The binder covers a surface of strands and loops on a DUF2171 domain-containing protein from Haloprofundus, where aromatic and aliphatic side chains lie among acidic loops and the C-terminal tail. It is a 126-residue nanobody that makes most of its contacts through CDR3, with others from CDR1, CDR2 and the framework. All structures described here are computed models of the complex, and every outcome is a prediction drawn from them, not a measurement.

Target sequence: MASQLSEDDVDKPVYDDDGNEVGTVDEVTDEGFYLRFGEGVQVTWSGADEERYPIGSGSVADVTADRVTLEGDFEG

Starting nanobody: QVQLVETGGGLVQPGGSLRLSCTASGFTFSKSFMNWVRQAPGKGLEWLSGINKNGSTTYYADSVKGRFTISRDNAKNTLYLQMNSLQPDDTAVYFCAKSSLVFDFSGRPVNIIHYWGQGTQVTVSS

Here is the predicted structure of the unmutated complex.
Amino acid sequence: MASQLSEDDVDKPVYDDDGNEVGTVDEVTDEGFYLRFGEGVQVTWSGADEERYPIGSGSVADVTADRVTLEGDFEG
Amino acid sequence: QVQLVETGGGLVQPGGSLRLSCTASGFTFSKSFMNWVRQAPGKGLEWLSGINKNGSTTYYADSVKGRFTISRDNAKNTLYLQMNSLQPDDTAVYFCAKSSLVFDFSGRPVNIIHYWGQGTQVTVSS
Repeated sequence: MASQLSEDDVDKPVYDDDGNEVGTVDEVTDEGFYLRFGEGVQVTWSGADEERYPIGSGSVADVTADRVTLEGDFEG
Repeated sequence: QVQLVETGGGLVQPGGSLRLSCTASGFTFSKSFMNWVRQAPGKGLEWLSGINKNGSTTYYADSVKGRFTISRDNAKNTLYLQMNSLQPDDTAVYFCAKSSLVFDFSGRPVNIIHYWGQGTQVTVSS
């Protein structure tokens, strides 16, 4: 089953649960989407040398006409 | 607006210890994944340590594991880094950083830092 995202969501800005823009939707997949990292962020751990990174649909909290919002950290 | 202010840097001899503090404002500190990173002369940023929002889970780069301890006091909006057994190659500007922790579909964490402070200089020299 496809995620809430569709190809119409490509290029939408992606925000964390605290309202900070972290990048944009680069490509939608069956399992989620590829996040293209924003110029104003620094990525560490997984994805540190990548321009984009696969994000699972389970990390998507909401999709609206204007943005994609990611889930917050459940275990703090 | 997000502000992060690091203090506690200074000059220390090899083998010494130093405790850094970071006072946070302009965001909900207790909901944020927090980090320490550093930048040595002529080098890029190096991630050192992270801590989840309630402090129950801590993360360390191999280069500092066993020597550095990250902690937080959410009542004071303050992040700490206890640094022990310091060596000359620990010389750097140390930054407190706010990030989002998200997971890919394989369960691997991605740590996306979007704010950091002005930094505090730590110099380890005899």

Numbering is sequential along each chain and follows no antibody scheme. Target residues are always marked as such, and all others belong to the binder. Each step is made on, and compared with, the reference: the best design so far, initially the starting nanobody.

Step 1 makes P109H in CDR3, where the proline rests against target W45. Predicted affinity is lower. The histidine only grazes the tryptophan, and D104 loses its hydrogen bond to target Y53, suggesting that the proline helps position the surrounding loop.

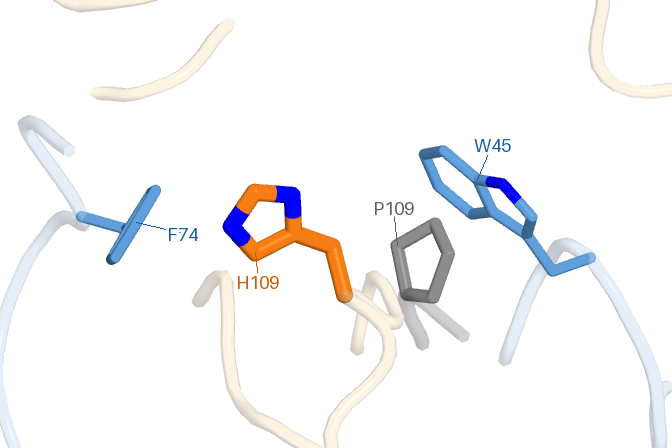
P109H beside target W45 and F74, with the old side chain in gray, the new one in orange and target residues in blue. Here and below, any dashes link polar atoms that lie close in one sampled model; a bond that most other predictions lack is treated as absent in the text.

Step 2 combines S32G in CDR1 with L101F and I113Y in CDR3. S32 lies just within reach of target D18, L101 contacts target W45, and I113 packs and pairs backbones with target Q42. The set is predicted to be deleterious. No reliable binding mode emerges; the larger aromatic rings may crowd the interface, but no mutation can be singled out.

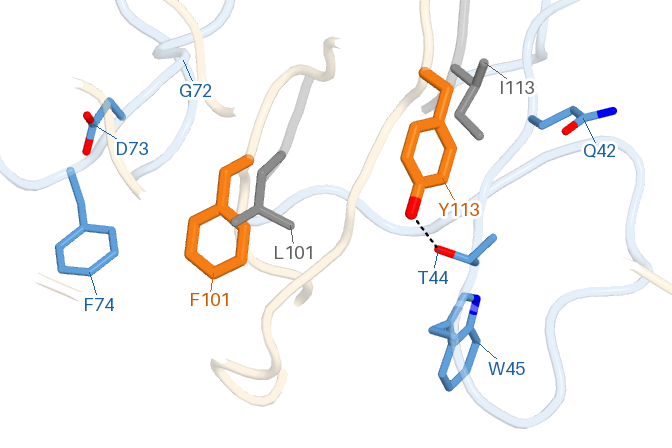
I113Y and L101F with target Q42, T44, W45 and F74.

Step 3 introduces D104E at a CDR3 aspartate that lies against target Y53 and hydrogen-bonds to it. Predicted affinity is much lower, and the binder cannot be placed with confidence. Because glutamate keeps the charge and adds only a methylene, the position probably depends on side-chain reach and geometry.

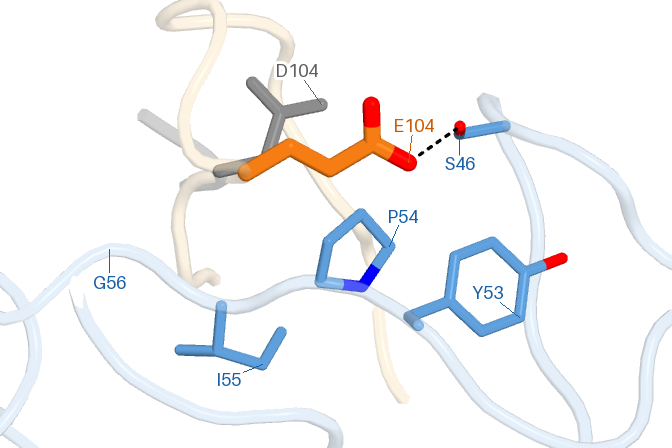
D104E with target S46, Y53, P54 and I55.

Step 4 makes N52Q in CDR2 with F105L and P109Q in CDR3. N52 hydrogen-bonds to the backbone of target E75, while F105 and P109 contact target P54 and W45, respectively. The combination is predicted to be neutral and is not kept. Q52 bonds to target D73 and E75, L105 packs more widely and pairs backbones with target P54, and Q109 stays on target W45. F103, however, loses its backbone bond to target S59, so gains and losses may cancel.

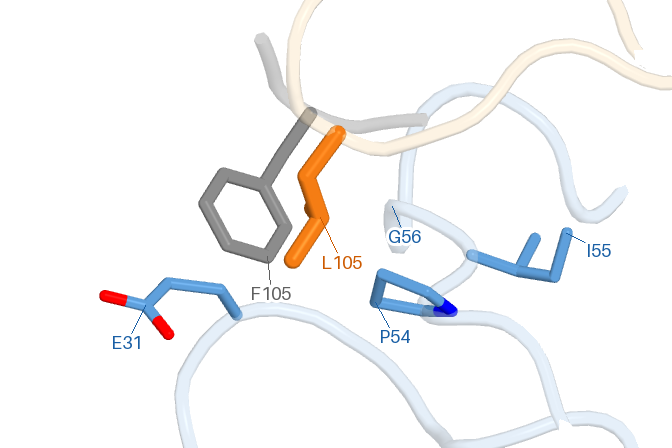
F105L with target E31, P54, I55 and G56.

Step 5 introduces H114N in CDR3, where the histidine hydrogen-bonds to target D16 and touches target N20. The mutation is predicted to be beneficial, and this variant becomes the reference. Asparagine keeps the hydrogen bond. V102 gains packing on target S59 and F105 on target T29 and G32, while V110 leaves target F37 and I112 leaves target V41. The benefit may come from the loop settling differently.

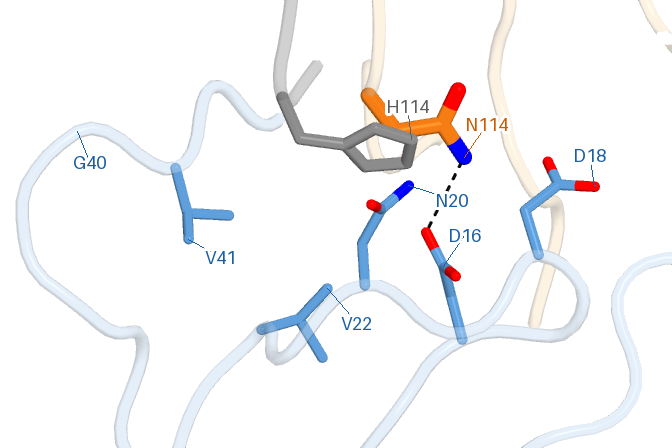
H114N with target D16, D18, N20 and V22.

Step 6 combines K98R, S100G and R108Q in CDR3. K98 forms a salt bridge with target D18, S100 hydrogen-bonds to target D17, and R108 brushes target S46 and Y53. Together they are predicted to destabilize the complex severely, leaving no dependable model. Arginine keeps the charge at position 98, so its different shape, the flexibility of glycine or the charge lost at 108 could be responsible.

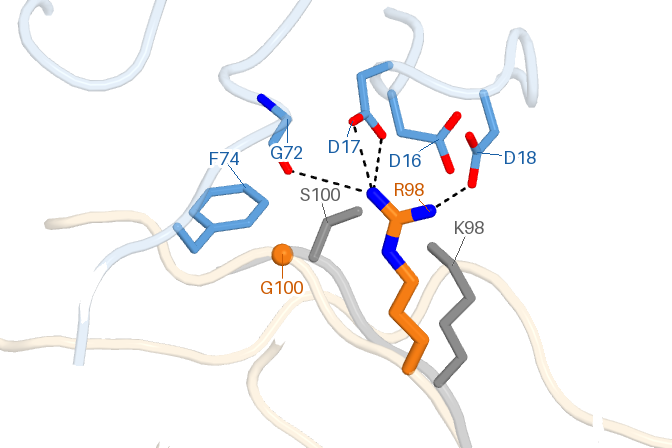
K98R and S100G with target D16, D17 and D18.

Step 7 makes F105R, replacing a ring that lies across target T29, E31, G32, Y34 and P54 to G56. Predicted affinity falls. Arginine forms a salt bridge with target E31 but otherwise keeps only target P54. K98 loses its bridge to target D18, and V102 withdraws from target I55 and S59. The new ion pair apparently does not repay these losses.

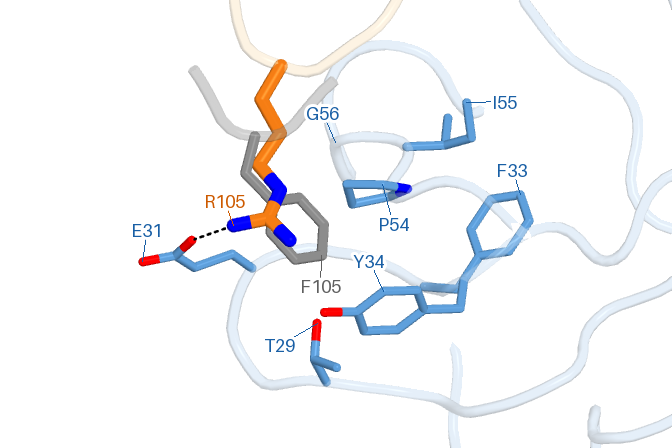
F105R with target T29, E31, Y34 and P54.

Step 8 brings together S100N, V110K and N111M in CDR3. S100 bonds to target D17, V110 sits against target S46 and Y53, and N111 contacts target W45 and bonds to target T44 through backbone and side chain. The set is predicted to be very harmful, and the binder's placement becomes uncertain. Burying a lysine and removing the amide at 111 are both plausible causes.

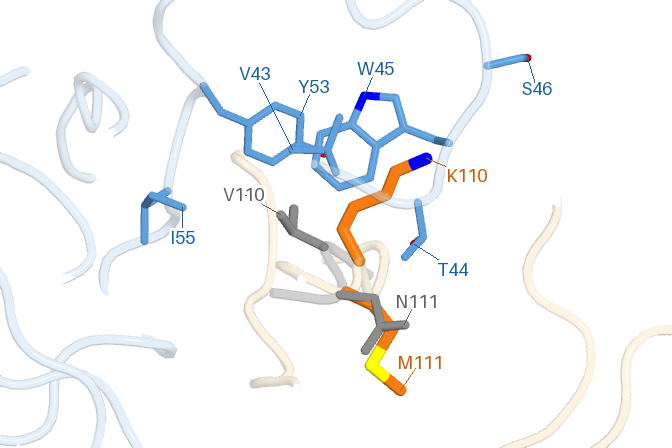
N111M and V110K with target T44, W45, S46 and Y53.

Step 9 makes F103H, D104G and I113L. F103, also in CDR3, touches target F74 and bonds through its backbone to target G56 and S59; D104 engages target Y53, and I113 target Q42. Predicted affinity is lower. Leucine preserves the contacts at 113, whereas H103 and G104 scarcely reach the target and V102 loses packing. Loosening of this segment probably outweighs new hydrogen bonds from K53, F105 and R108.

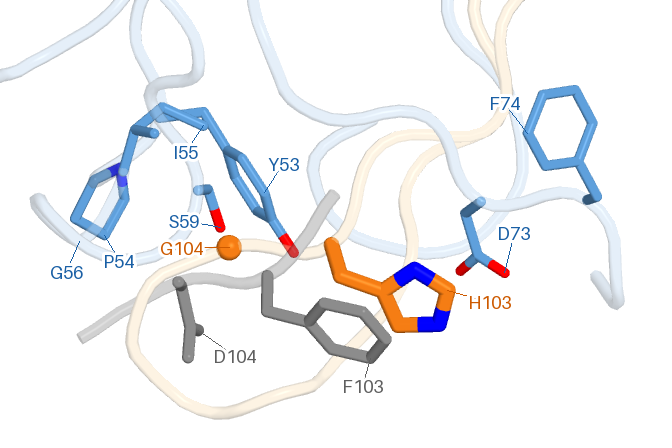
F103H and D104G with target Y53, G56, S59 and F74.

Step 10 combines L101V, I112S and I113V. L101 lies against target W45 and F74, I112 against target V22, and I113 along target Q42. The result is predicted to be strongly deleterious, with no trustworthy bound arrangement. All three side chains shrink and one turns polar, so lost hydrophobic packing is a likely explanation.

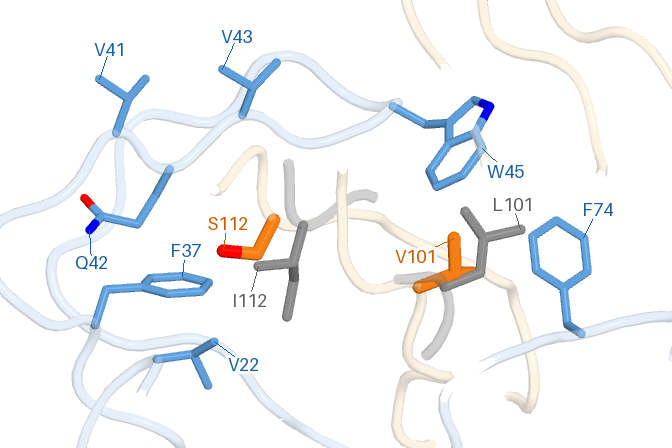
I112S and L101V with target V22, F37, W45 and F74.

Step 11 joins Y59W in CDR2 to K98H and I113L. Y59 contacts target W45 and F74, K98 pairs with target D18, and I113 with target Q42. Predicted affinity drops sharply, and the modeled complex is too uncertain to interpret. A mostly uncharged histidine would be a poor salt-bridge partner, although the bulk of tryptophan may also matter.

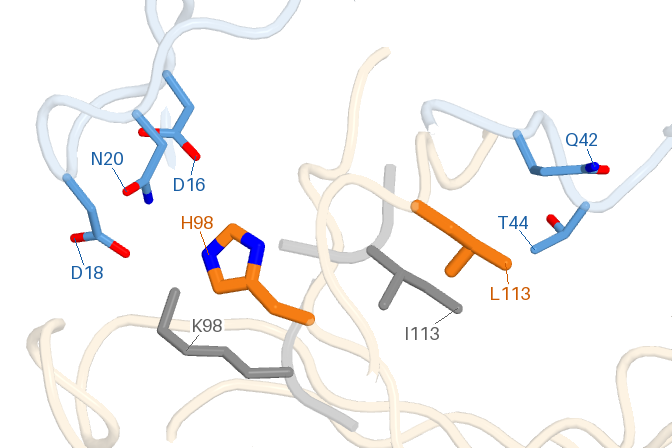
I113L and K98H with target D16, D18, Q42 and T44.

Step 12 makes V102L, N111L and N114T in CDR3. V102 nestles among target I55, S59 and L70, N111 bonds to target T44, and N114 to target D16. A large destabilization of the complex is predicted. L102 keeps the same neighbors, but L111 retains only backbone pairing and T114 loses the hydrogen bond. F33, L45 and W47 also separate from target W45, Q42 and T44, respectively, suggesting that the lost polar contacts help seat the nanobody's body.

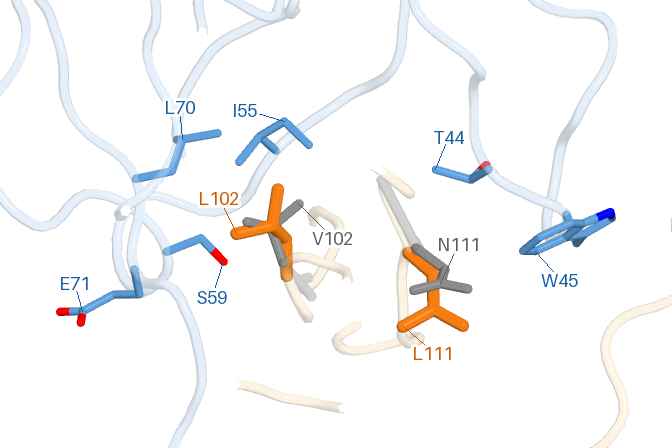
V102L and N111L with target T44, W45, I55, S59 and L70.

Step 13 combines S100L, F103Q and F105R. S100 bonds to target D17, F103 meets target G56, S59 and F74, and F105 covers the patch around target E31 and P54. Predicted affinity is higher, and all three mutations enter the reference. L100 packs against target D16, L70 and E71, Q103 preserves its predecessor's contacts, and R105 hydrogen-bonds to target Y34. Since F105R alone is predicted to be harmful, the added leucine packing is a plausible source of the gain, though it is not isolated.

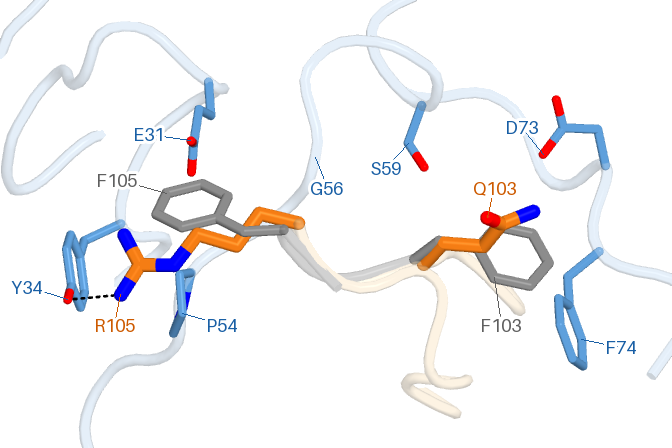
F105R and F103Q with target E31, Y34, P54, S59 and F74.

Step 14 makes R105I, N114H and Y115K in CDR3. R105 contacts target E31, Y34 and P54, N114 meets target D16 and V22, and Y115 hydrogen-bonds to target N20. The set is predicted to stabilize the complex and is carried forward. I105 stays on target E31 and P54, H114 keeps the bond to target D16, and both H114 and K115 touch target N20. In CDR1, F27 and T28 now engage target D18. Lysine may suit this acidic region, but the credit cannot be divided, and the return to histidine need not itself help.

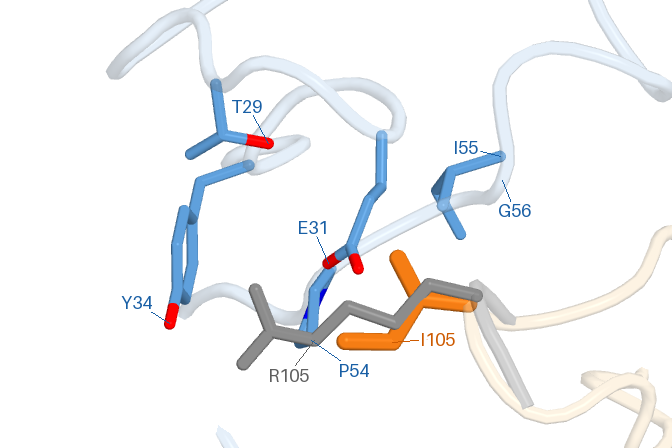
R105I with target E31, Y34 and P54.

Step 15 introduces P109I, where the proline now contacts target W45 and F74 and bonds through its backbone to target S46. The mutation is predicted to be harmful. Of those partners, isoleucine keeps only target F74, and K98 loses its salt bridge to target D18. Despite some new contacts elsewhere, this again suggests that proline supports a favorable loop shape.

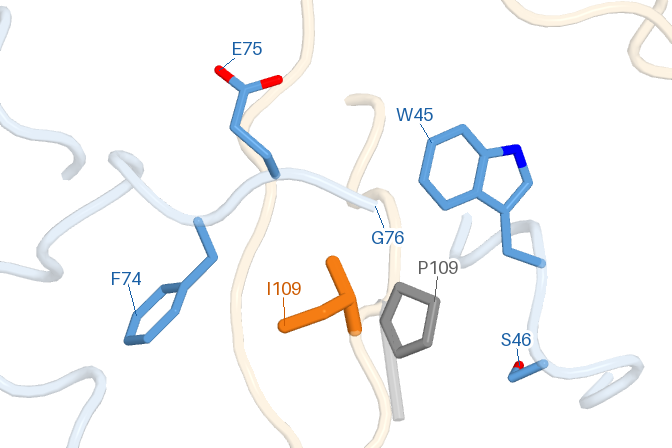
P109I with target W45, S46 and F74.

Step 16 combines N54G in CDR2 with L100S and Q103F. N54 bonds to the backbone of target G76, L100 lies against target D16, V22 and L70, and Q103 meets target G56, S59 and F74. The variant has lower predicted affinity. F103 makes the same contacts as glutamine, but G54 makes no lasting contact, S100 trades packing for a bond to target D16, and CDR1 releases target D18. Positions 54 and 100 are therefore the likelier causes.

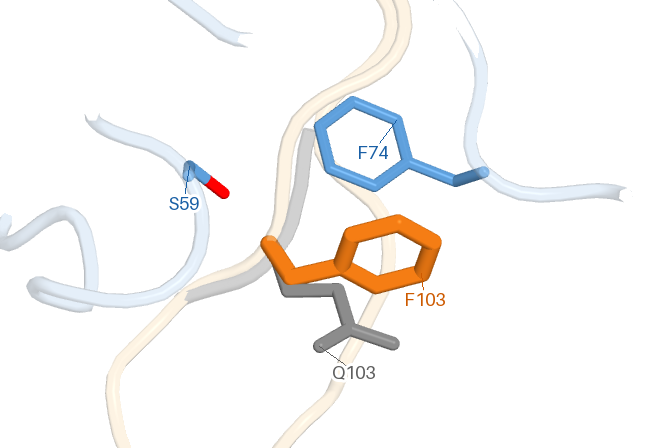
Q103F with target S59 and F74.

Step 17 makes N111S at the asparagine that bonds to target T44 and packs against target T44 and W45. It is predicted to be highly deleterious. Serine still hydrogen-bonds to target T44 but no longer packs against it, and F27, K53 and V102 lose contacts while other residues gain some. The length of asparagine may matter as well as its polarity, although these shifts do not fully explain so large an effect.

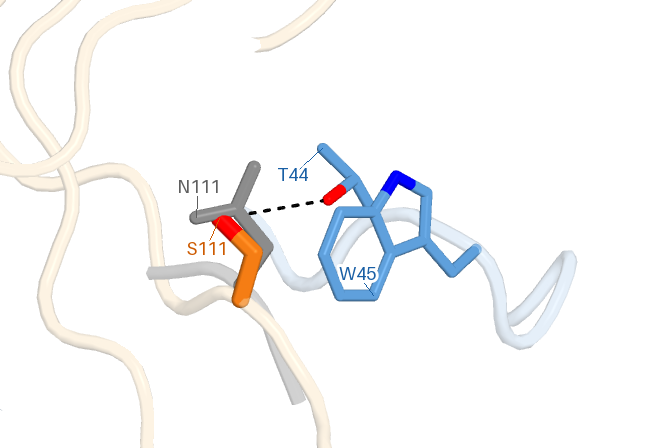
N111S with target T44 and W45.

Step 18 introduces N52D at a residue that now only skims target E75. The change is predicted to be harmless but brings no gain, so the reference stands. Aspartate stays at the margin, near target E75 and G76, and K53 loses contact with target G76. Such loose contact may explain why an added negative charge is tolerated.

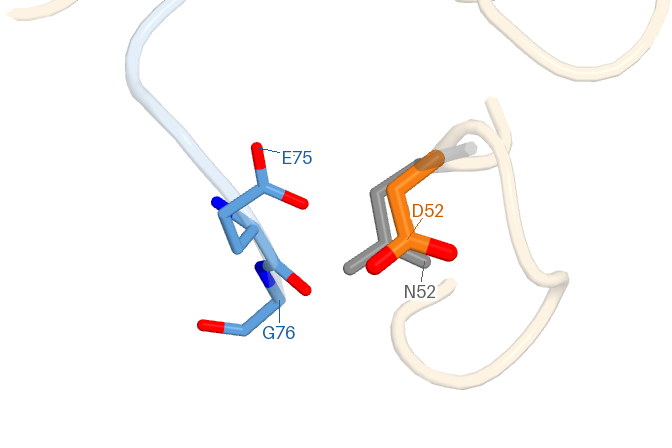
N52D with target E75 and G76.

Step 19 combines F27H, T28H and P109Y. F27 packs against target D18, T28 hydrogen-bonds to it, and P109 contacts target W45, S46 and F74. The set is predicted to destabilize the complex. H28 still bonds to target D18 and Y109 reproduces the proline's contacts, but H27 disengages and K98 loses its bridge to target D18. Disturbance around that aspartate may be the cause, whether it starts in CDR1 or CDR3.

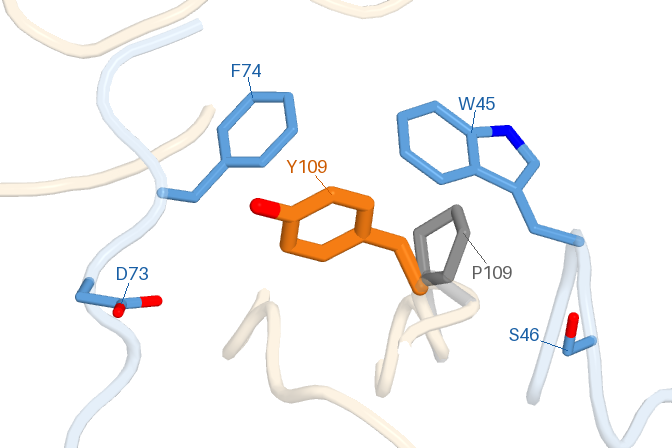
P109Y with target W45, S46, D73 and F74.

The best design of the series is the variant from step 14, which has a confidently modeled interface and much higher predicted affinity than the starting nanobody. It differs from the start by S100L, F103Q, F105I and Y115K, with position 114 back at histidine.

Final sequence: QVQLVETGGGLVQPGGSLRLSCTASGFTFSKSFMNWVRQAPGKGLEWLSGINKNGSTTYYADSVKGRFTISRDNAKNTLYLQMNSLQPDDTAVYFCAKSLLVQDISGRPVNIIHKWGQGTQVTVSS

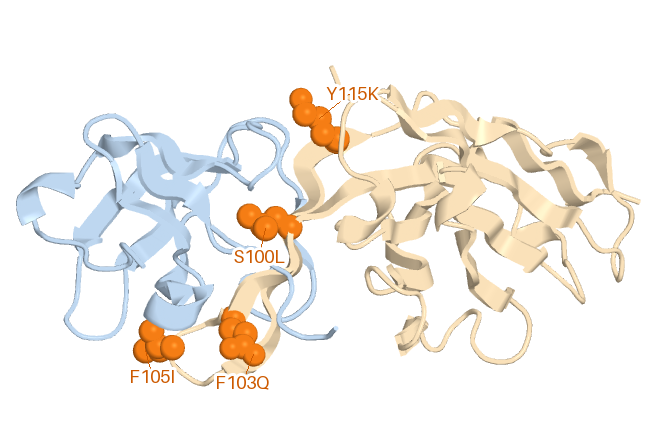
The whole final complex, with the target in pale blue, the binder in pale orange and side chains that differ from the start as orange spheres.

Against this target, the predictions favor a CDR3 that pairs its backbone with the target strand at Q42 and T44, through I113 and N111, and keeps closely fitted polar side chains. The clearest preferences, each tested by single mutations, are aspartate at 104 against target Y53, asparagine at 111 against target T44, and proline at 109 beside target W45. Combined mutations point less directly to lysine at 98 for target D16 and D18, and to aliphatic residues at 100, 101, 102, 110 and 112 over target V22, F37, W45, I55 and L70. F33, W47 and Y59 complete the packing around target W45.

The models allow more choice at 103, which hydrogen-bonds through its backbone, and at the peripheral position 52. They lean toward a hydrophobic residue at 105 and accept asparagine or histidine at 114 as a partner for target D16. They disfavor even conservative changes at 104 and 111, as well as combinations that strip hydrophobic packing from CDR3 or break the K98 salt bridge. A new salt bridge with this acidic target is not, by itself, predicted to make up for such losses.